Reshaping a nanobody against a lipoyl-binding domain

A proline on a strand offers a nonpolar foothold beside an acidic loop. It marks the site studied here, on a lipoyl-binding domain-containing protein from unclassified Candidatus Bipolaricaulota. All structures and binding outcomes below are computer predictions, not measurements.

Target sequence: MKERKDILLPDLGEVEEVTVVGWLKRVGDLVAEGDDLVEVETEKTTFVVPAPASGRIERIAVEKGDKVRIGGLLGEIAID

Starting nanobody: QVQLQESGGGLVQAGGSLRLSCAASGTSVRLLYIGWYRQAPGKERELVAGITIGGRTNYADSVKSRFTISRDNAKNTVYLQMNSLKPEDTAVYYCAALDYAEARFGYWGQGTQVTVSS

Backbone model:
Amino acid sequence: MKERKDILLPDLGEVEEVTVVGWLKRVGDLVAEGDDLVEVETEKTTFVVPAPASGRIERIAVEKGDKVRIGGLLGEIAID
Amino acid sequence: QVQLQESGGGLVQAGGSLRLSCAASGTSVRLLYIGWYRQAPGKERELVAGITIGGRTNYADSVKSRFTISRDNAKNTVYLQMNSLKPEDTAVYYCAALDYAEARFGYWGQGTQVTVSS
């Protein structure tokens, strides 16, 4: 059975919006839960968003320079 | 259940150093995305340093070059080495682990007080 897990921007506290710096993975890449997926930045710091589950990157929904609010969709992982 | 316990806080003169420890239990620290947060009186809790499962580190601009986050898998502990401390660093420091399912830092320690006198 094939399932899907959304890659969401996690709530990091005082941060309401980030700018995408760049992806560290590509569509089709296999990832394990916790793997580094995408770097984002605020005015104060940068963060690396980790994989929320193990699987294969199926979709990348944002690119470098895009602004994303907390809980916003960054991509999708297909889970086997 | 993941549990986190901070230690190493205290009173220190400006320019001094402290090392905070975050001991993890209930899972291996190598499987955790750990952040150090601080909260000064009257302020919101802010992320000051993080370390990913893969060991990639990030820092708030206000502490960059002065603070170093590290992980000791054998001791199941994450450290925050704080150098060149300033009165502005005075806060309660918390270690927290990311809850991947909830997409938030969902596991928190009790906090340890750091007070930097001028």

Residues are numbered sequentially along each chain, not by an antibody scheme. At the start, binder Y33, L98 and Y100 gather around that proline, target P50, while binder T52 hydrogen-bonds to target D36 in the acidic loop. Each variant is made from the best design so far, called the working design, and compared with it.

What happens when CDR2 gains a side chain through G54R? The change is predicted to boost binding and enters the working design. Glycine has no lasting contact with the target, whereas arginine lies against target D35 and D36 and forms a salt bridge with D35. The gain plausibly comes from giving this position a side chain that reaches both aspartates, although this variant cannot separate packing from charge.

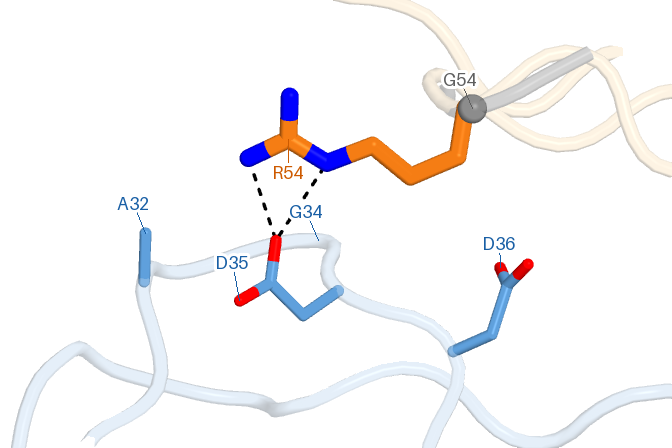
G54R beside target G34, D35 and D36, with the old side chain in gray, the new one in orange and target residues in blue. The close-ups each come from a single predicted structure, whose polar contacts are dashed; the text goes by what most predictions agree on, which may be fewer bonds.

How does the binder fare with R56Y and Y100N together? Predicted binding is weaker, so neither is kept. In CDR2, tyrosine 56 retains the arginine's contact with target V48 and hydrogen-bonds to target E39, but leaves target L24 and D36. In CDR3, asparagine 100 trades packing against target E33, G34 and P50 for hydrogen bonds to target E33 and the A51 backbone. Such bonds compete with water and need not bring a net gain, but either change could be responsible.

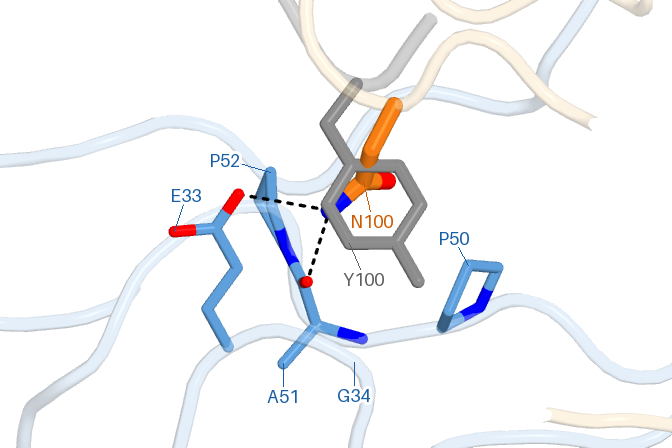
Y100N near target E33, G34, P50 and A51.

What does Y100L do alone? It is computed to be favorable and joins R54 in the working design. Leucine still rests against target E33 and P50, giving up the tyrosine's contact with target G34. A smaller aliphatic side chain may fit beside the proline ring more comfortably than a broad aromatic one.

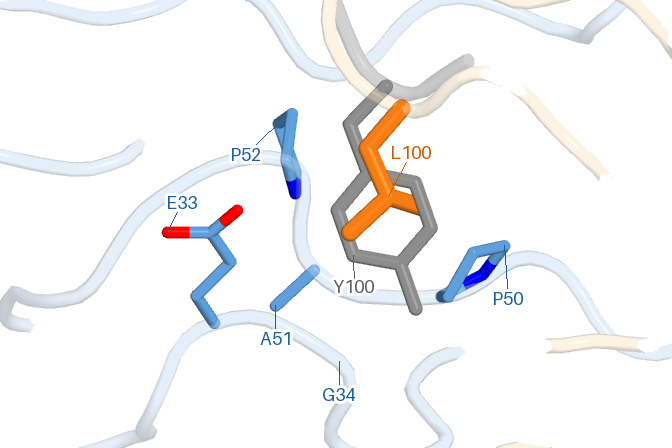
Y100L beside target E33, G34 and P50.

What follows from pairing Y59T with F105Y? Predicted binding is about the same, and the working design stands. Binder position 59 hydrogen-bonds to target T45 through its backbone, which threonine can do just as tyrosine does. In CDR3, the ring at 105 shifts from target F47 to target L12, while binder Y33 also loses touch with F47. The rearrangement brings no evident net benefit.

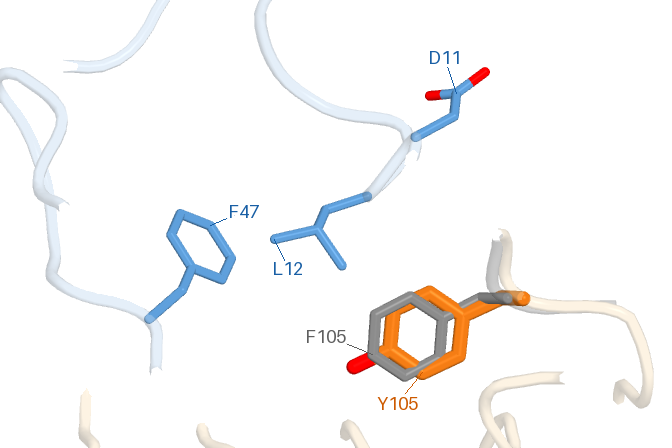
F105Y among target D11, L12 and F47.

How does R104K, an exchange of positive residues in CDR3, turn out? It is predicted to be harmless, but offers no gain and is not adopted. Arginine and lysine both merely graze target P10 and D11, so there is probably little for this swap to alter.

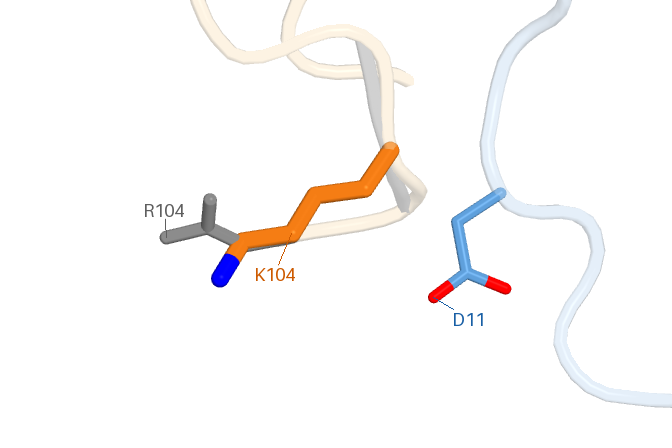
R104K next to target D11.

What is the effect of T52I in CDR2? It is predicted to be very harmful and is discarded. Threonine hydrogen-bonds to target D36 and nestles against both D36 and target V48. With isoleucine, the binder cannot be placed reliably, so there are no new contacts to read. A likely cause is that a larger, nonpolar group replaces the hydroxyl, crowding the aspartate while depriving it of a partner.

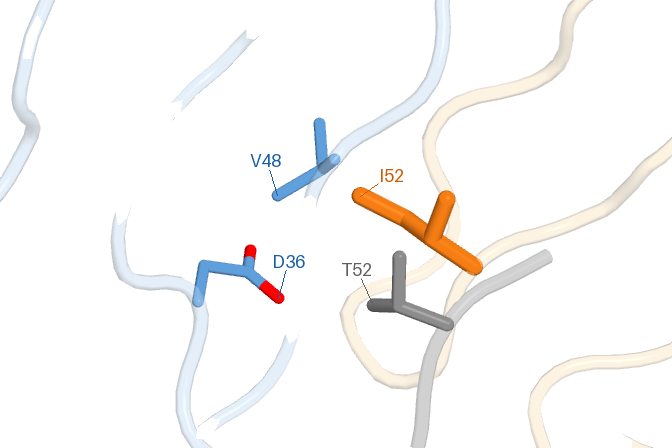
T52I with target D36 and V48.

What about T52S combined with A103L? Predicted binding is essentially unchanged, and neither is carried forward. Serine preserves the hydrogen bond to target D36 but loses threonine's packing. Leucine 103 keeps alanine's contact with target P10 and its backbone bond to target D11, and also reaches target L8. The result suggests that the hydroxyl is what counts at 52, though the leucine could be offsetting a cost of serine.

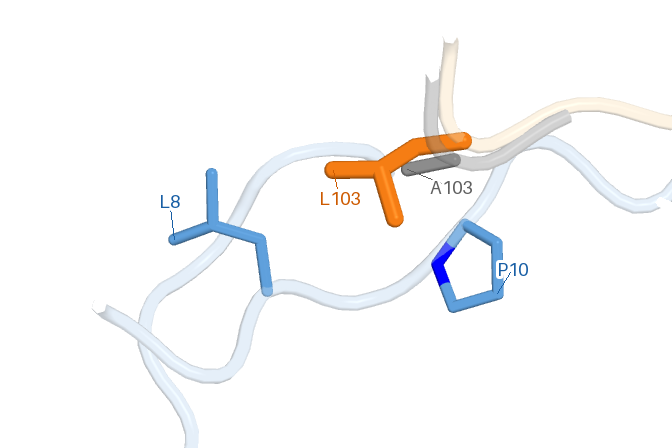
A103L beside target L8 and P10.

Where do Y33N and R54P lead? The pair is computed to be strongly unfavorable and is dropped. In the working design, Y33 of CDR1 covers target F47, V48 and P50 and hydrogen-bonds to the V48 backbone, while binder R54 engages the acidic loop. The variant yields no trustworthy arrangement of the complex. Asparagine cannot cover what a ring does, and proline shortens the reach of CDR2 while constraining its backbone, so either could be at fault.

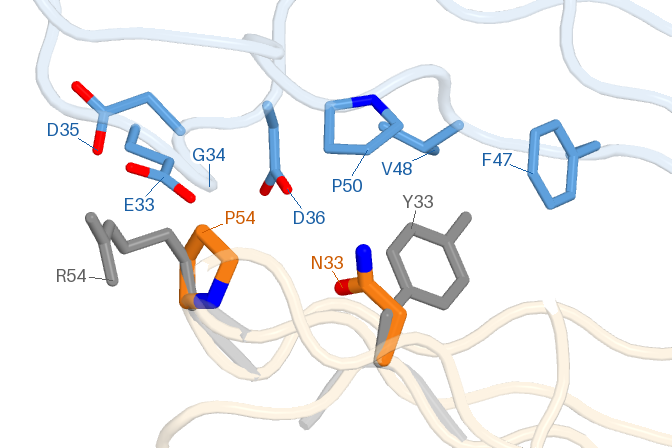
Y33N and R54P laid onto the earlier design's pose, near target D35, D36, F47, V48 and P50.

What if R54G restores the original glycine, now with L100 present? Predicted binding is much weaker, so arginine stays. Glycine gives up the packing against target D35 and D36, the salt bridge to D35 and a hydrogen bond to the backbone of target E33. This supports the inference that the binder benefits from a side chain lying along this loop.

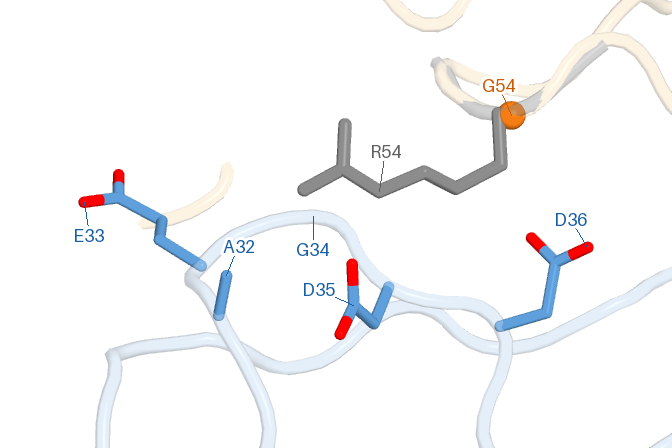
R54G beside target E33, D35 and D36.

What comes of adding a methyl group in CDR1 through S28T? The change is predicted to diminish binding and is not kept. Neither residue makes a stable target contact, so the local contacts do not explain it. Elsewhere, binder R30 and L32 engage target E33, and binder R56 forms a salt bridge with target D36, while binder Y33 loses its hold on target V48 and P50. An indirect shift that unseats this ring may be the cost.

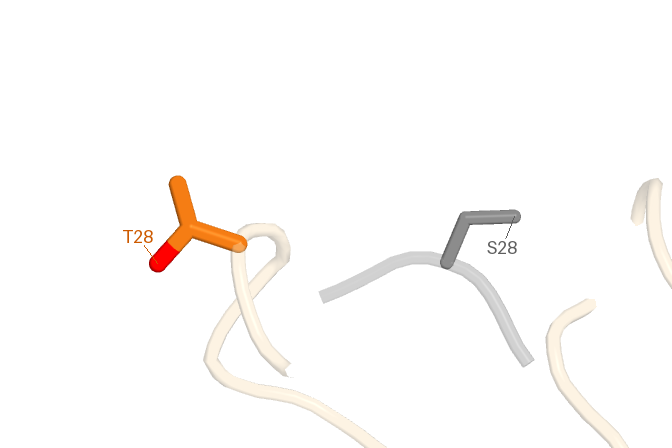
S28T with the old binder laid onto the new pose and no target residue near enough to draw.

How do R56L and L100K perform together? They are predicted to diminish binding sharply, and both are rejected. Leucine 56 still touches target D36 and V48, but loses target L24 and the salt bridge to target E39. Lysine 100 gains a salt bridge to target E33 while leaving target P50. An exposed charge pair may be a poor exchange for packing on the proline, but the variant does not isolate either change.

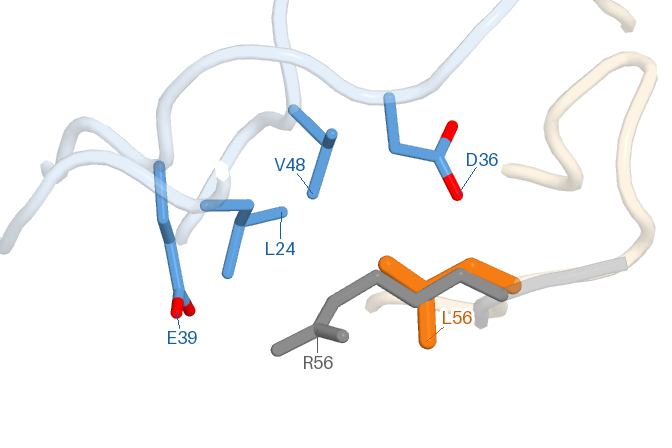
R56L among target L24, D36, E39 and V48.

What happens when R54E and Y59D make CDR2 more acidic? The pair is computed to be roughly neutral and is not adopted. Glutamate 54 loses the salt bridge and brings like charge close to target D35 and D36, yet it still lies against both and hydrogen-bonds to the D36 backbone. Binder R56 gains a salt bridge to D36, which may compensate. Aspartate 59 keeps its backbone bond to target T45, though binder A60 loses its own. At least in this pairing, position 54 need not be positive.

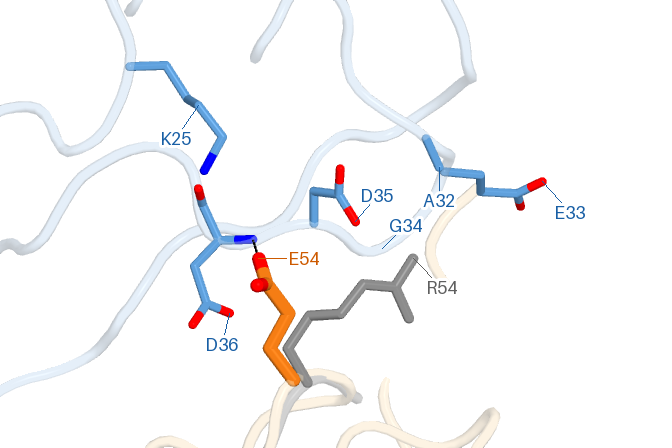
R54E near target K25, E33, D35 and D36.

What does shortening a CDR2 side chain with R56N do? It is predicted to be harmless, though without a gain the working design retains arginine. Asparagine only brushes target D36, surrendering the packing against target L24, D36 and V48 and the salt bridge to target E39. Those contacts look substantial, but apparently add little on balance, perhaps because immobilizing a long arginine and stripping away its water also cost energy.

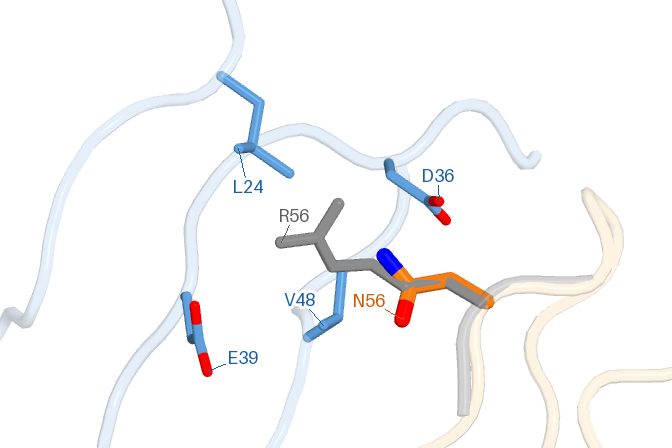
R56N with target L24, D36, E39 and V48.

How does a positive charge introduced by T52K fare? Predicted binding is far weaker, and threonine remains. No dependable complex emerges to show what replaces threonine's hydrogen bond to target D36 and its packing on target V48. Although lysine complements aspartate in charge, it is probably too long for a space that suits threonine or serine.

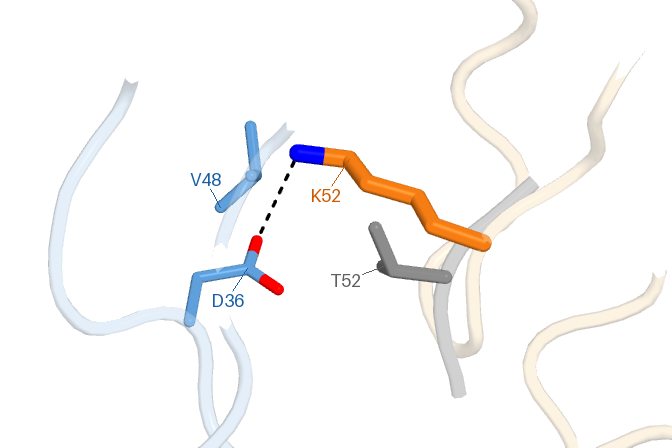
T52K beside target D36 and V48.

What results from L31R together with Y59M? Predicted binding is stronger, and both enter the working design. Position 31 in CDR1 has no persistent target contact before or after, and methionine 59 makes the same backbone hydrogen bond to target T45 as tyrosine. The contacts do not explain the gain. Extra positive charge could help at a distance from this acidic target, but neither change can be credited alone.

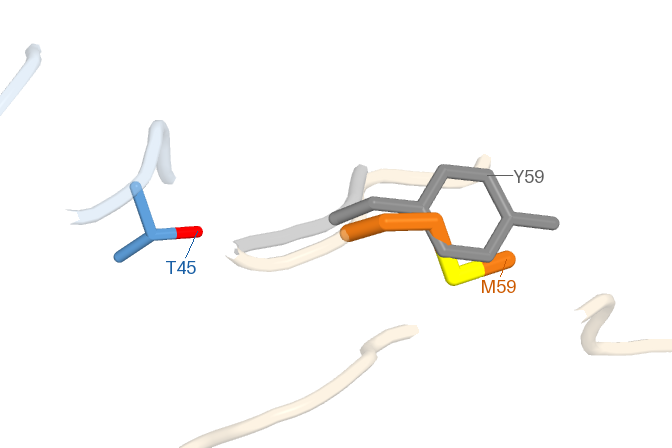
Y59M next to target T45.

What does an aromatic ring do when introduced by R54Y? The change is computed to be highly unfavorable and is set aside. Tyrosine rests on target G34 and D35 and replaces the D35 salt bridge with a hydrogen bond, but no longer touches target D36. Arginine and glutamate both lie against D35 and D36, so a flexible side chain that spans the pair may matter more than bulk or charge alone.

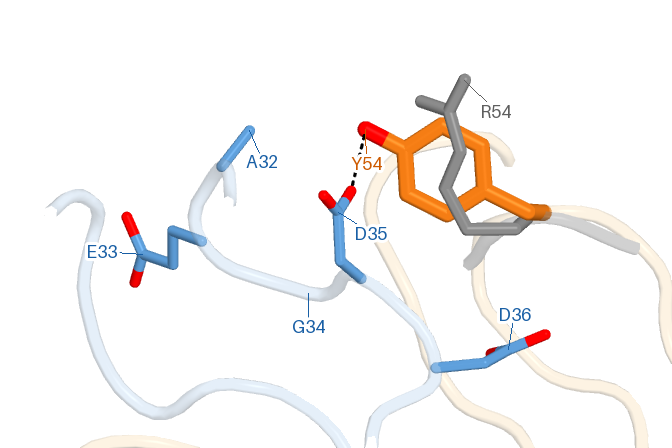
R54Y near target G34, D35 and D36.

How does R56Y behave without an accompanying change? It is predicted to be harmful, so the working design keeps R56. Tyrosine stays against target V48, loses target D36 and turns the salt bridge to target E39 into a hydrogen bond. Since asparagine sheds more contacts without penalty, lost contacts alone are an unlikely cause. The rigid, bulky ring may instead be awkward to accommodate here.

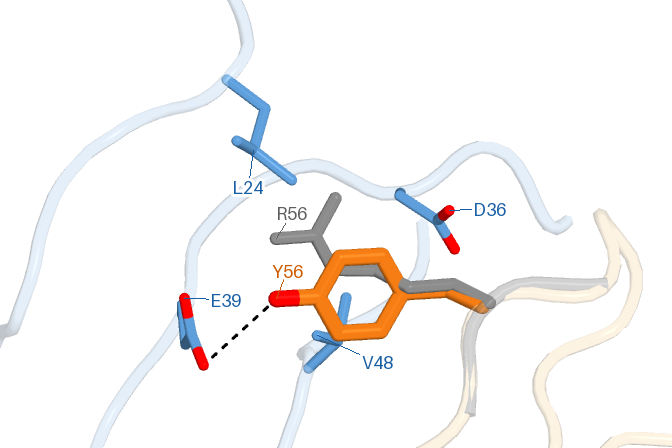
R56Y among target L24, D36, E39 and V48.

What is the result of removing a hydroxyl with Y33F? Predicted binding holds about level, and tyrosine is retained. Phenylalanine loses both the packing on target V48 and the hydrogen bond to its backbone, but still covers target F47 and P50. The ring's contact with this nonpolar patch appears to be the main contribution.

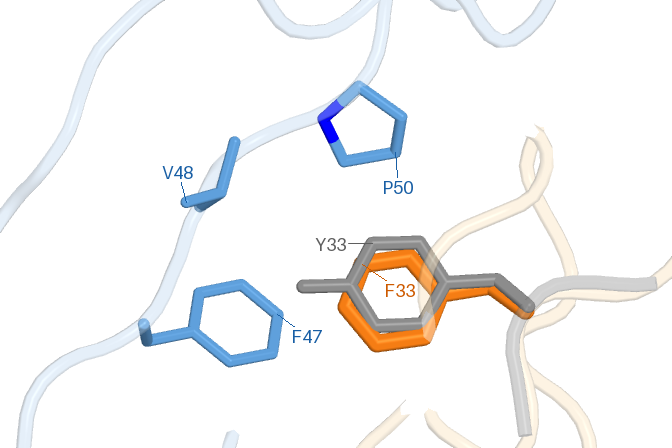
Y33F beside target F47, V48 and P50.

What happens when T52K is combined with L98V? The variant is predicted to be severely harmful and is not kept. Binder T52 ordinarily bonds to target D36 and binder L98 leans on target P50, but the altered binder has no credible placement. T52K alone already has this effect, so the result says little about valine at 98.

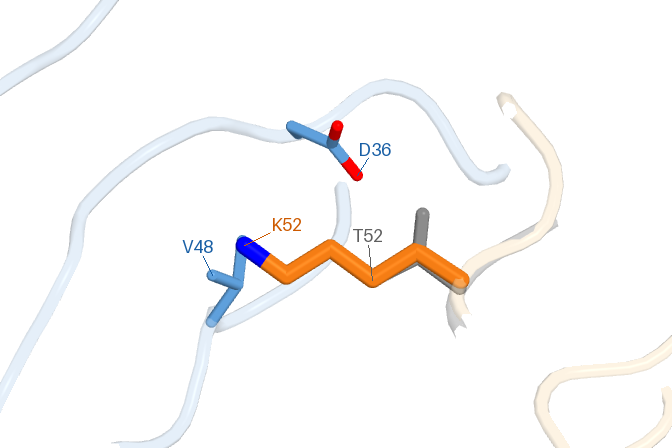
T52K laid onto the earlier design's pose, beside target D36 and V48.

The best design overall carries L31R, G54R, Y59M and Y100L, and its predicted binding is much stronger than that of the starting nanobody. Its interface is modelled with confidence.

Final sequence: QVQLQESGGGLVQAGGSLRLSCAASGTSVRRLYIGWYRQAPGKERELVAGITIRGRTNMADSVKSRFTISRDNAKNTVYLQMNSLKPEDTAVYYCAALDLAEARFGYWGQGTQVTVSS

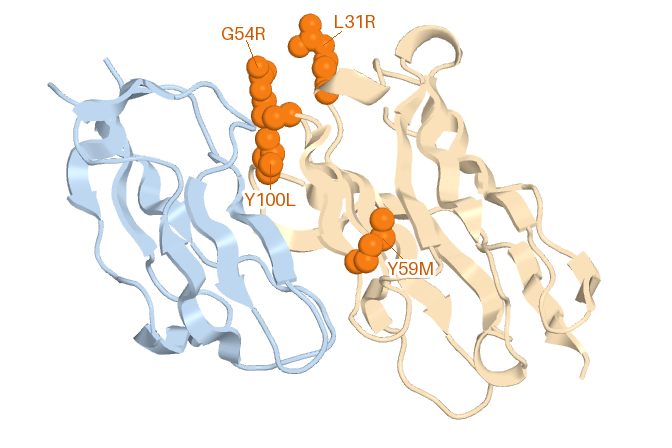
The whole final complex, with the target in pale blue, the binder in pale orange and side chains that differ from the start as orange spheres.

What, then, does this target want from a binder? At its acidic loop, the predictions favor a small hydroxyl-bearing residue at binder position 52, bonded to target D36, and a long, flexible side chain at 54 that lies against target D35 and D36. Arginine is the best-supported choice at 54, although glutamate is tolerated alongside Y59D. Around target F47 and P50, they favor an aromatic ring at binder position 33, with or without its hydroxyl, and leucine over tyrosine at 100. Binder L98 and F105 complete this nonpolar cover, though neither is tested alone.

Backbone hydrogen bonds join binder positions 59 to 61 to target K44 and T45, and binder position 103 to target D11, which may explain why 59 and 103 accept different side chains. Binder position 56 accepts arginine or asparagine. The predictions argue against isoleucine or lysine at 52, glycine or tyrosine at 54, tyrosine at 56 and threonine at 28, and suggest caution with changes that draw the binder off target P50. Acidic as this surface is, they favor fit over simple charge matching.